# Side-chain swaps in a nanobody against a Crossiella DUF3558 protein

The target was the DUF3558 domain-containing protein from Crossiella: MPDRRLLATALVLAFGLAGCGGGNAAPTTVATATSQATTSAAATKPARPRSLDLTSVVACELLSEQQRSALGVDQPPKPGHSTTFDADDCFFLNRAENTNFFLVPISKQGIERFAPGRVNGEVRQVSVSGYPGYEVWTEVAPGSQFCTVQVDVADGQVLRAHYAEGGRKQPLGREELCKRASRVAEAALVTLSRK

The starting nanobody, numbered sequentially along its chain, was: QVQLVESGGGLVQAGGSLRLSCAASGSTLGNYNLGWYRQAPGKERELVAAIYVTYDSTYYADSVKGRFTISRDNAKNTVYLQMNSLKPEDTAVYYCAAWNFELATAYWGQGTQVTVSS

All structures and effects described here were predicted by computer, not measured, and may not reflect real binding.

## T54R+T58N

Predicted affinity for T54R+T58N showed a large improvement over the starting design, which could not be placed reliably on the target. In CDR2, R54 formed a salt bridge with target D89, lay against F91 and F102, and hydrogen-bonded through its backbone to K78. N58 made no lasting contact. Arginine's long, positive side chain plausibly suited this acidic and aromatic patch, though neither swap was tested alone. This mutant became the template, the best design so far.

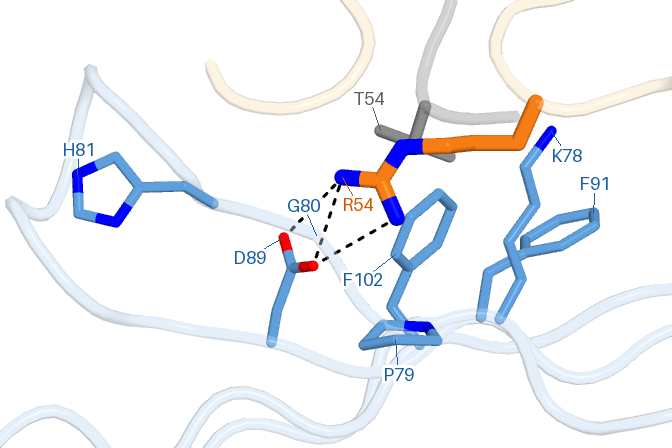
T54R near target D89, F91 and F102, with the old side chain gray, the new one orange and target residues blue. The close-ups each come from a single predicted structure, whose polar contacts are dashed; the text goes by what most predictions agree on, which may be fewer bonds.

## A104Q

Should A104Q be made, the model indicated, recognition of the target would improve. In CDR3, alanine had rested against target N120, T138 and F146. Glutamine kept the latter two contacts, reached V136 and V140, and hydrogen-bonded to the V136 backbone and, through its own backbone, to N120. Its length and amide tip probably exploited room that alanine left empty. The swap joined the template.

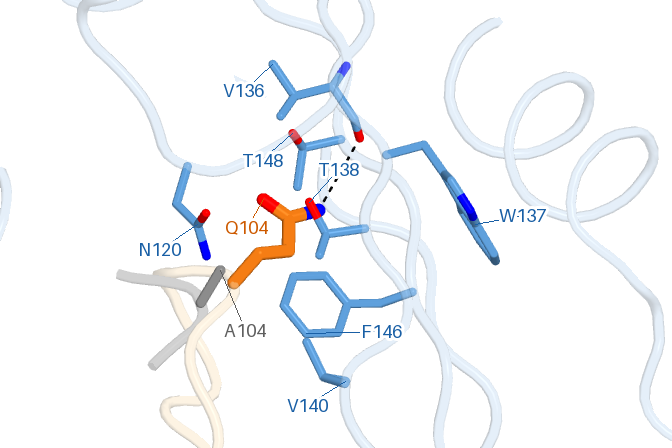
A104Q with target N120, V136, T138, V140 and F146.

## Y55R+S57W

Judged against the template, the predicted hold of Y55R+S57W was looser. In CDR2, Y55 had lain against target F91, L93 and N100, hydrogen-bonding to N100. Arginine kept only L93 and added a bond to the G166 backbone. W57 exchanged serine's hydrogen bond to target R95 for packing against L93 and R95. The added bulk apparently did not repay the lost contacts, and both swaps were dropped.

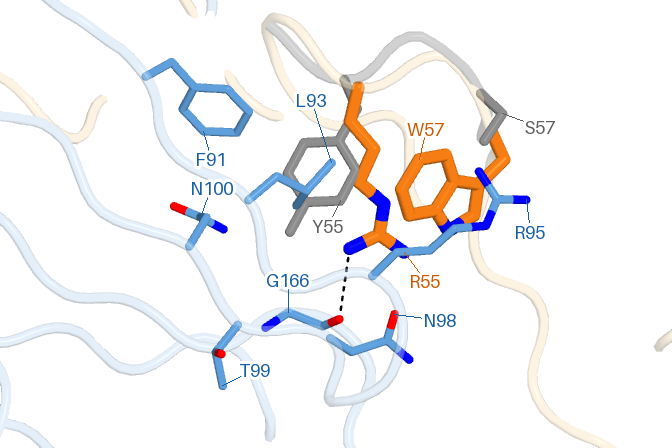
Y55R+S57W with target F91, L93, R95, N100 and G166.

## D56G

With D56G, modelled binding weakened. Glycine removed this CDR2 residue's salt bridge to target R95, and a new bond from the binder's Y55 backbone to R95 did not compensate. The lost charge pair, perhaps with a floppier loop, was the likely cost. D56 stayed.

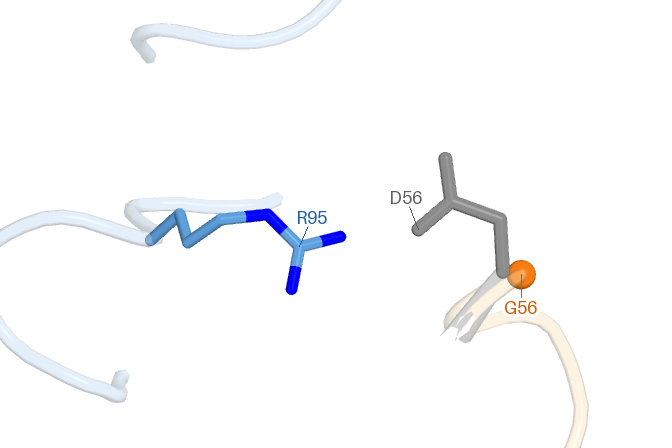
D56G beside target R95.

## L34V+E102D

All told, L34V+E102D was predicted to bind more strongly. Position 34 in CDR1 had no persistent target contact with either side chain. In CDR3, E102 had hydrogen-bonded to target S82 and T84 but sat near the like charge of D89. The shorter aspartate kept both bonds and the contact with F85 while escaping that repulsion, although a backbone bond to R160 was lost.

The binder also settled into a new position, where its N31 gained a bond to target T84 and its Y37 moved from P142 to S144. Charge relief was a plausible cause of the gain, but L34V may have contributed. Both swaps entered the template.

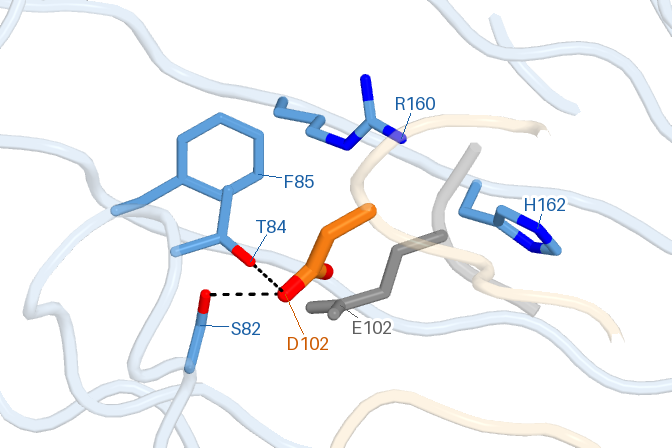
E102D with target S82, T84, F85 and R160.

## N31D+T105V

Provided N31D+T105V was present, the binder's computed hold loosened greatly. In CDR1, N31 had hydrogen-bonded to target T83 and T84, whereas D31 in this mutant only grazed T83. Binder D102 also lost its bond to T84. Position 105 in CDR3 merely brushed target N120 before and after, so this pair alone could not show which swap was responsible. Neither was kept.

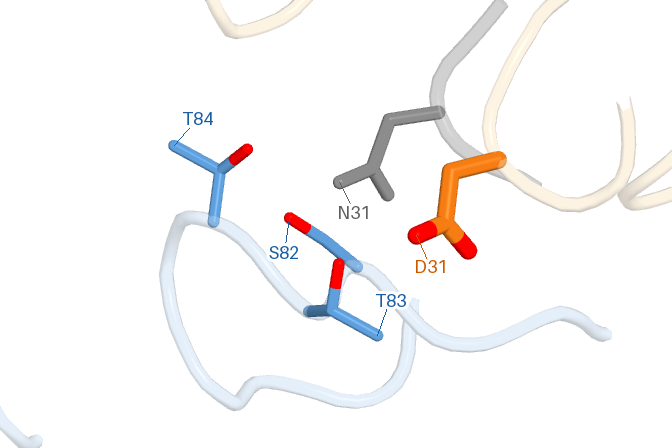
N31D beside target S82, T83 and T84.

## F101W+T105S

Predicted affinity for F101W+T105S showed a steep decline from the template. Binder F101, in CDR3, had rested on target F102, with a backbone bond to R160. Tryptophan kept both and added N100, F146 and H162, while S105 remained marginal. However, the binder shifted and its N31 lost both hydrogen bonds. The larger ring may have gained local contacts at the expense of the overall fit. The template stood.

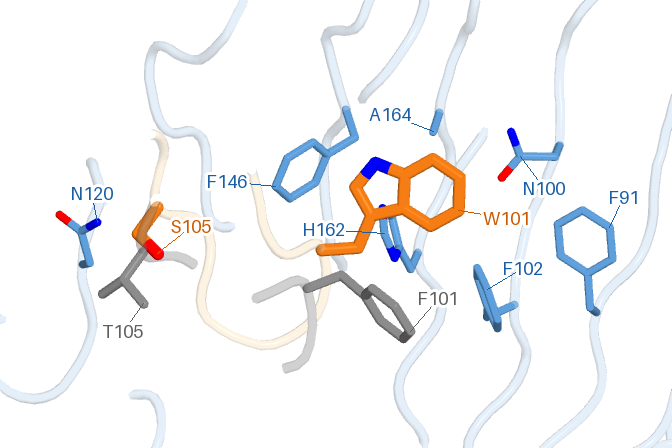
F101W+T105S with target N100, F102, N120, F146 and H162.

## Y55D+Y59S

Should Y55D+Y59S be made, predicted recognition would deteriorate sharply. In the current template, Y55 nestled among target K78, G80, D89, F91 and F102 and hydrogen-bonded to D89. Aspartate left this site for a salt bridge with R95 as the binder moved. S59, also in CDR2, lost tyrosine's contact with target G166. One charge pair seemed a poor exchange for two aromatic surfaces, and the mutant was discarded.

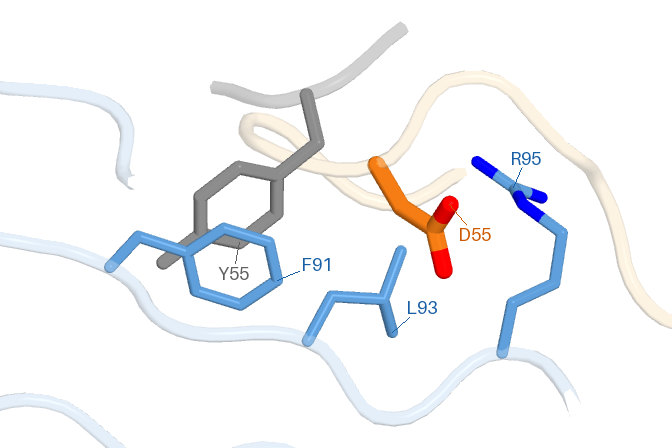
Y55D with target F91, L93 and R95, the old binder laid onto the new pose.

## Q104N+T105S

Judged against the template, the modelled hold of Q104N+T105S was far looser. Q104 had hydrogen-bonded to target T138 and lain against F146. Asparagine, one carbon shorter, still touched both but bonded to the N120 backbone instead, and the binder shifted. S105 only skimmed target V140. Glutamine's reach may have mattered, though the swap at 105 could share the blame. Both were rejected.

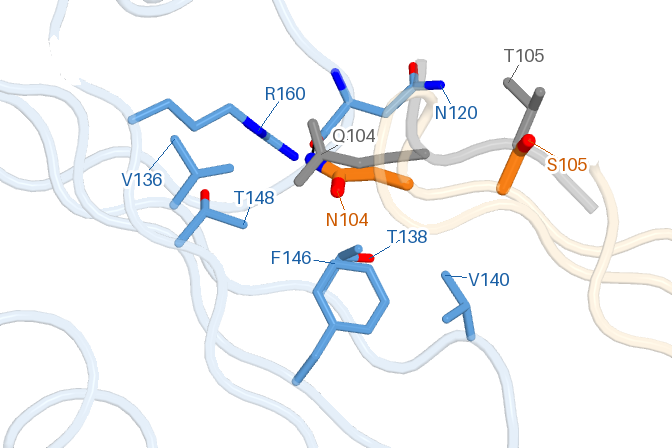
Q104N+T105S with target N120, T138, V140 and F146.

## N31T+Q104E

With N31T+Q104E, predicted binding weakened markedly. T31 lost the bonds to target T83 and T84. E104 gave up T138 and F146 and touched only N120 in an altered pose. Glutamate matches glutamine in size, but its charge and lack of a side-chain hydrogen-bond donor probably fitted this partly hydrophobic site poorly. Neither swap was retained.

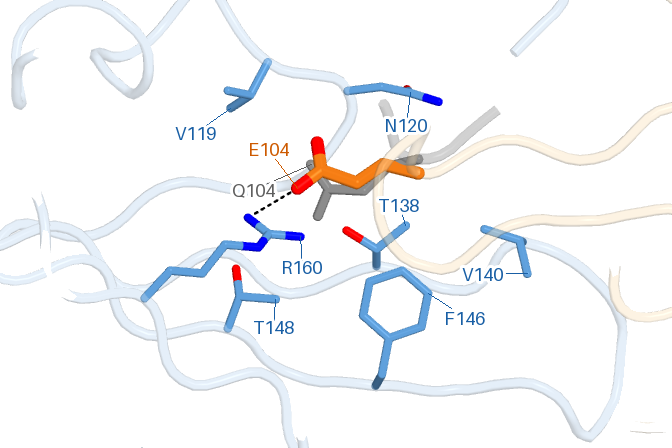
Q104E with target N120, T138 and F146.

## Y52G+R54M

All told, Y52G+R54M was expected to bind far more weakly. Glycine erased the packing of Y52, in CDR2, against target F91 and N100, along with its bond to N100. R54 had by now lain along target G80, H81 and S82, bonding to the H81 backbone and pairing with D89. Uncharged methionine touched only F91, and the binder moved. Two likely anchors had gone at once, and the template was kept.

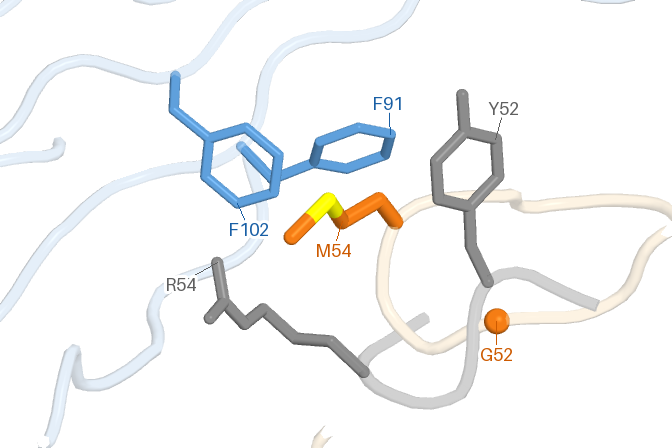
Y52G+R54M with target F91 and F102, the old binder laid onto the new pose.

## S57N+L103V

Provided S57N+L103V was present, the predicted grip loosened considerably. S57 had sat against target F91, but the larger asparagine only brushed R95. In CDR3, L103 had reached target T84, which the shorter valine did not. The pose changed, suggesting that even modest size changes could disturb the fit. Both swaps were dropped.

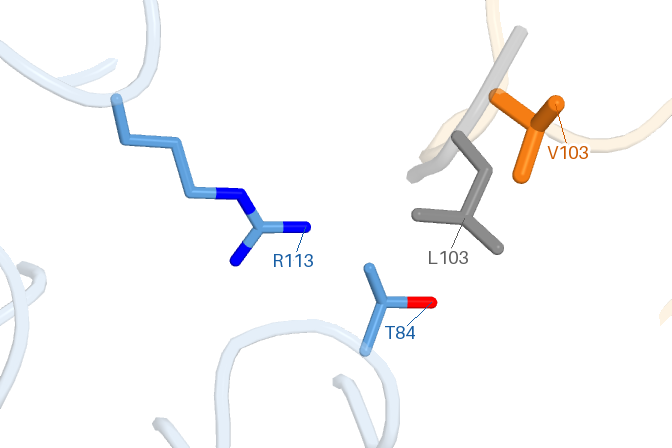
L103V with target T84 and R113.

## Y55F+A106Y

Predicted affinity for Y55F+A106Y fell far below that of the template. Without tyrosine's hydroxyl, F55 had no bond to target D89 and lay against F91 and L93 instead. In CDR3, A106 had scarcely met target V140, whereas tyrosine packed against V140 and F146 and bonded to the S144 backbone. The binder shifted, losing its N31 bonds. Either the missing hydroxyl or the new bulk could have displaced it, and neither swap was adopted.

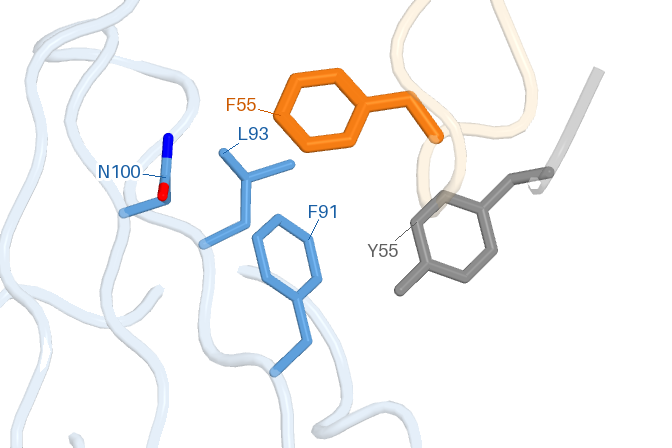
Y55F with target F91, L93 and N100, the old binder laid onto the new pose.

## F101Y+L103F

Should F101Y+L103F be made, computed recognition would deteriorate severely. Y101 preserved the contacts with target F102 and R160 and added H162, while F103 still touched T84. These local contacts did not explain the decline. The binder did shift and lose its N31 bonds, hinting again that extra bulk in CDR3 unsettled the pose. The template remained.

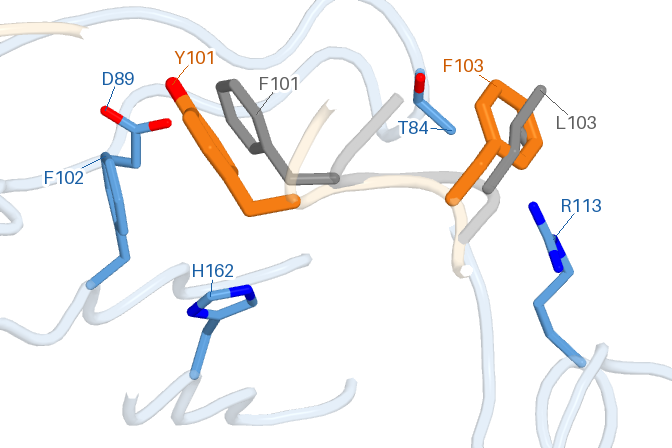
F101Y+L103F with target T84, F102 and H162.

## Y59H+F101A

Judged against the template, the predicted hold of Y59H+F101A was looser. Histidine only grazed target G166 and G167, where tyrosine had rested on G166. A101 still touched target F102 but lost the backbone bond to R160, and binder W99 parted from target F146. The smaller side chains probably filled the interface less well, and neither was kept.

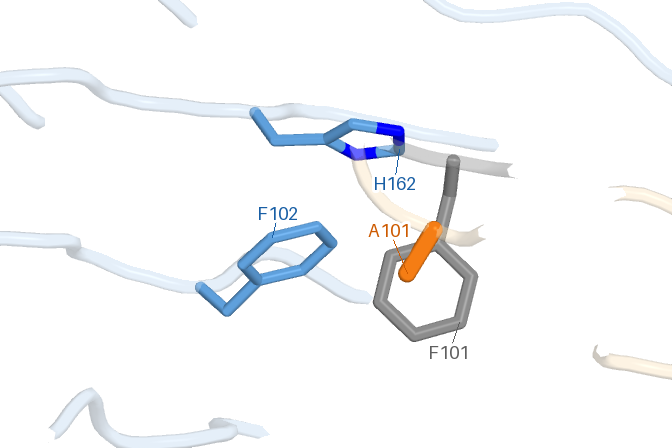
F101A with target F102 and H162.

## N31D

With N31D alone, modelled binding held about steady. Aspartate hydrogen-bonded to the backbones of target T83 and T84 and to the T84 side chain, so it could stand in for the similarly shaped asparagine. The earlier decline with N31D+T105V therefore pointed to T105V or the combination, despite the slight target contact at 105. Without a gain, the template kept N31.

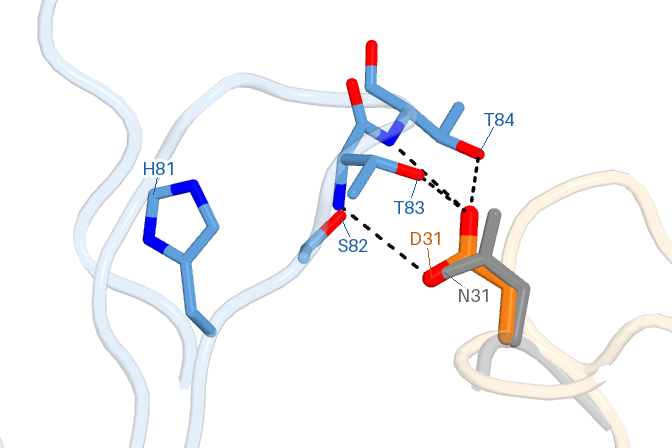
N31D with target H81, S82, T83 and T84.

## N31Q+Y59R

All told, N31Q+Y59R was predicted to bind much more weakly. The longer Q31 lost the bonds to target T83 and T84, while R59 traded G166 for a hydrogen bond to target N98. As the binder moved, its Y52 left F91 and N100. Position 31 seemed to suit the shape of asparagine or aspartate, although R59 may also have driven the loss. Both swaps were set aside.

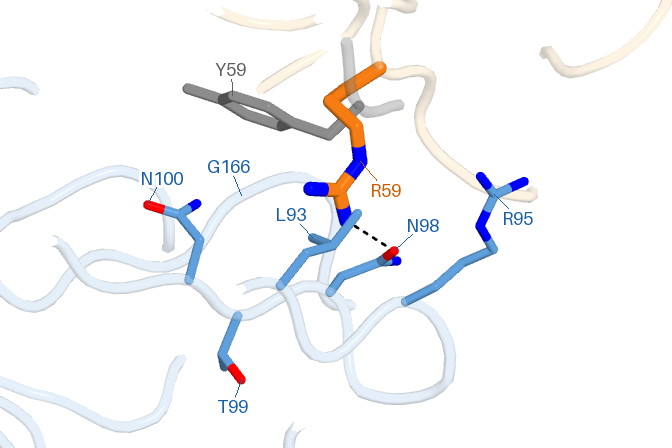
Y59R with target R95, N98, N100 and G166.

## R54S+L103F

Provided R54S+L103F was present, the computed hold loosened drastically. Serine lost the salt bridge to target D89 and the contacts from G80 to S82, touching only F91. F103 just skimmed target T84 and F146 in a shifted pose. As with methionine, removing the charge at 54 accompanied a large decline, though again alongside another swap. The template was unchanged.

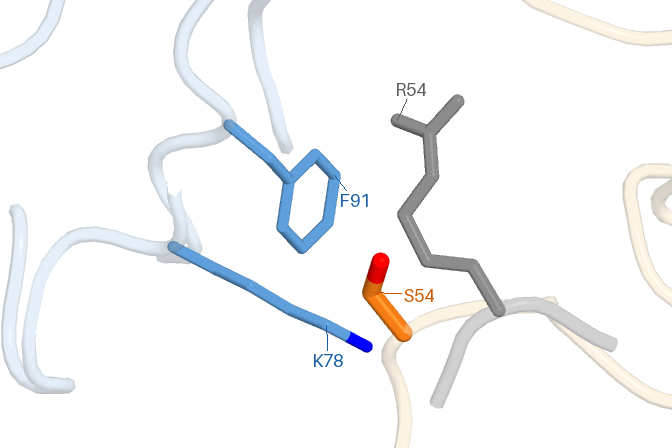
R54S with target K78 and F91, the old binder laid onto the new pose.

## The final design

The best design carried L34V+T54R+T58N+E102D+A104Q. It had a confidently modelled interface and was predicted to bind far better than the starting nanobody.

Its sequence was: QVQLVESGGGLVQAGGSLRLSCAASGSTLGNYNVGWYRQAPGKERELVAAIYVRYDSNYYADSVKGRFTISRDNAKNTVYLQMNSLKPEDTAVYYCAAWNFDLQTAYWGQGTQVTVSS

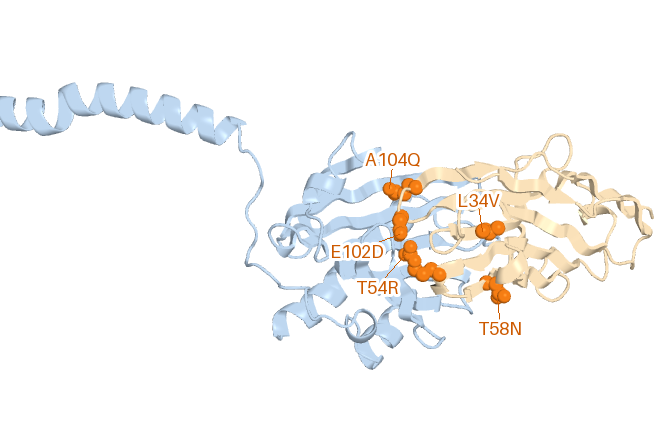
The final complex, with the target pale blue, the binder pale orange and side chains that differ from the start as orange spheres.

## What the predictions favored

In CDR2, the predictions favored a long, positive R54 and a hydroxyl-bearing Y55, both engaging target D89. Aromatic Y52 and Y55 covered target F91, and Y59 rested on G166. Small S57 and acidic D56 were best left alone, although the latter's salt bridge was seen only in the earlier pose.

In CDR3, they favored phenylalanine at 101 against target F102, a short aspartate at 102 bonding to S82 and T84, leucine at 103, and a neutral glutamine at 104 reaching T138 and F146. In CDR1, asparagine or aspartate at 31 secured target T83 and T84. Binder W99 and the framework's Y37 and W108 covered the target's stretch from V140 to F146, but were never varied.

The predictions disfavored an acid reaching toward target D89, stripping CDR2 of its rings or charges, enlarging 101 or 103, and replacing T105. Most of that evidence came from paired swaps, so individual preferences remained inferences. Added local contacts repeatedly failed to help when the binder shifted and lost its existing ones.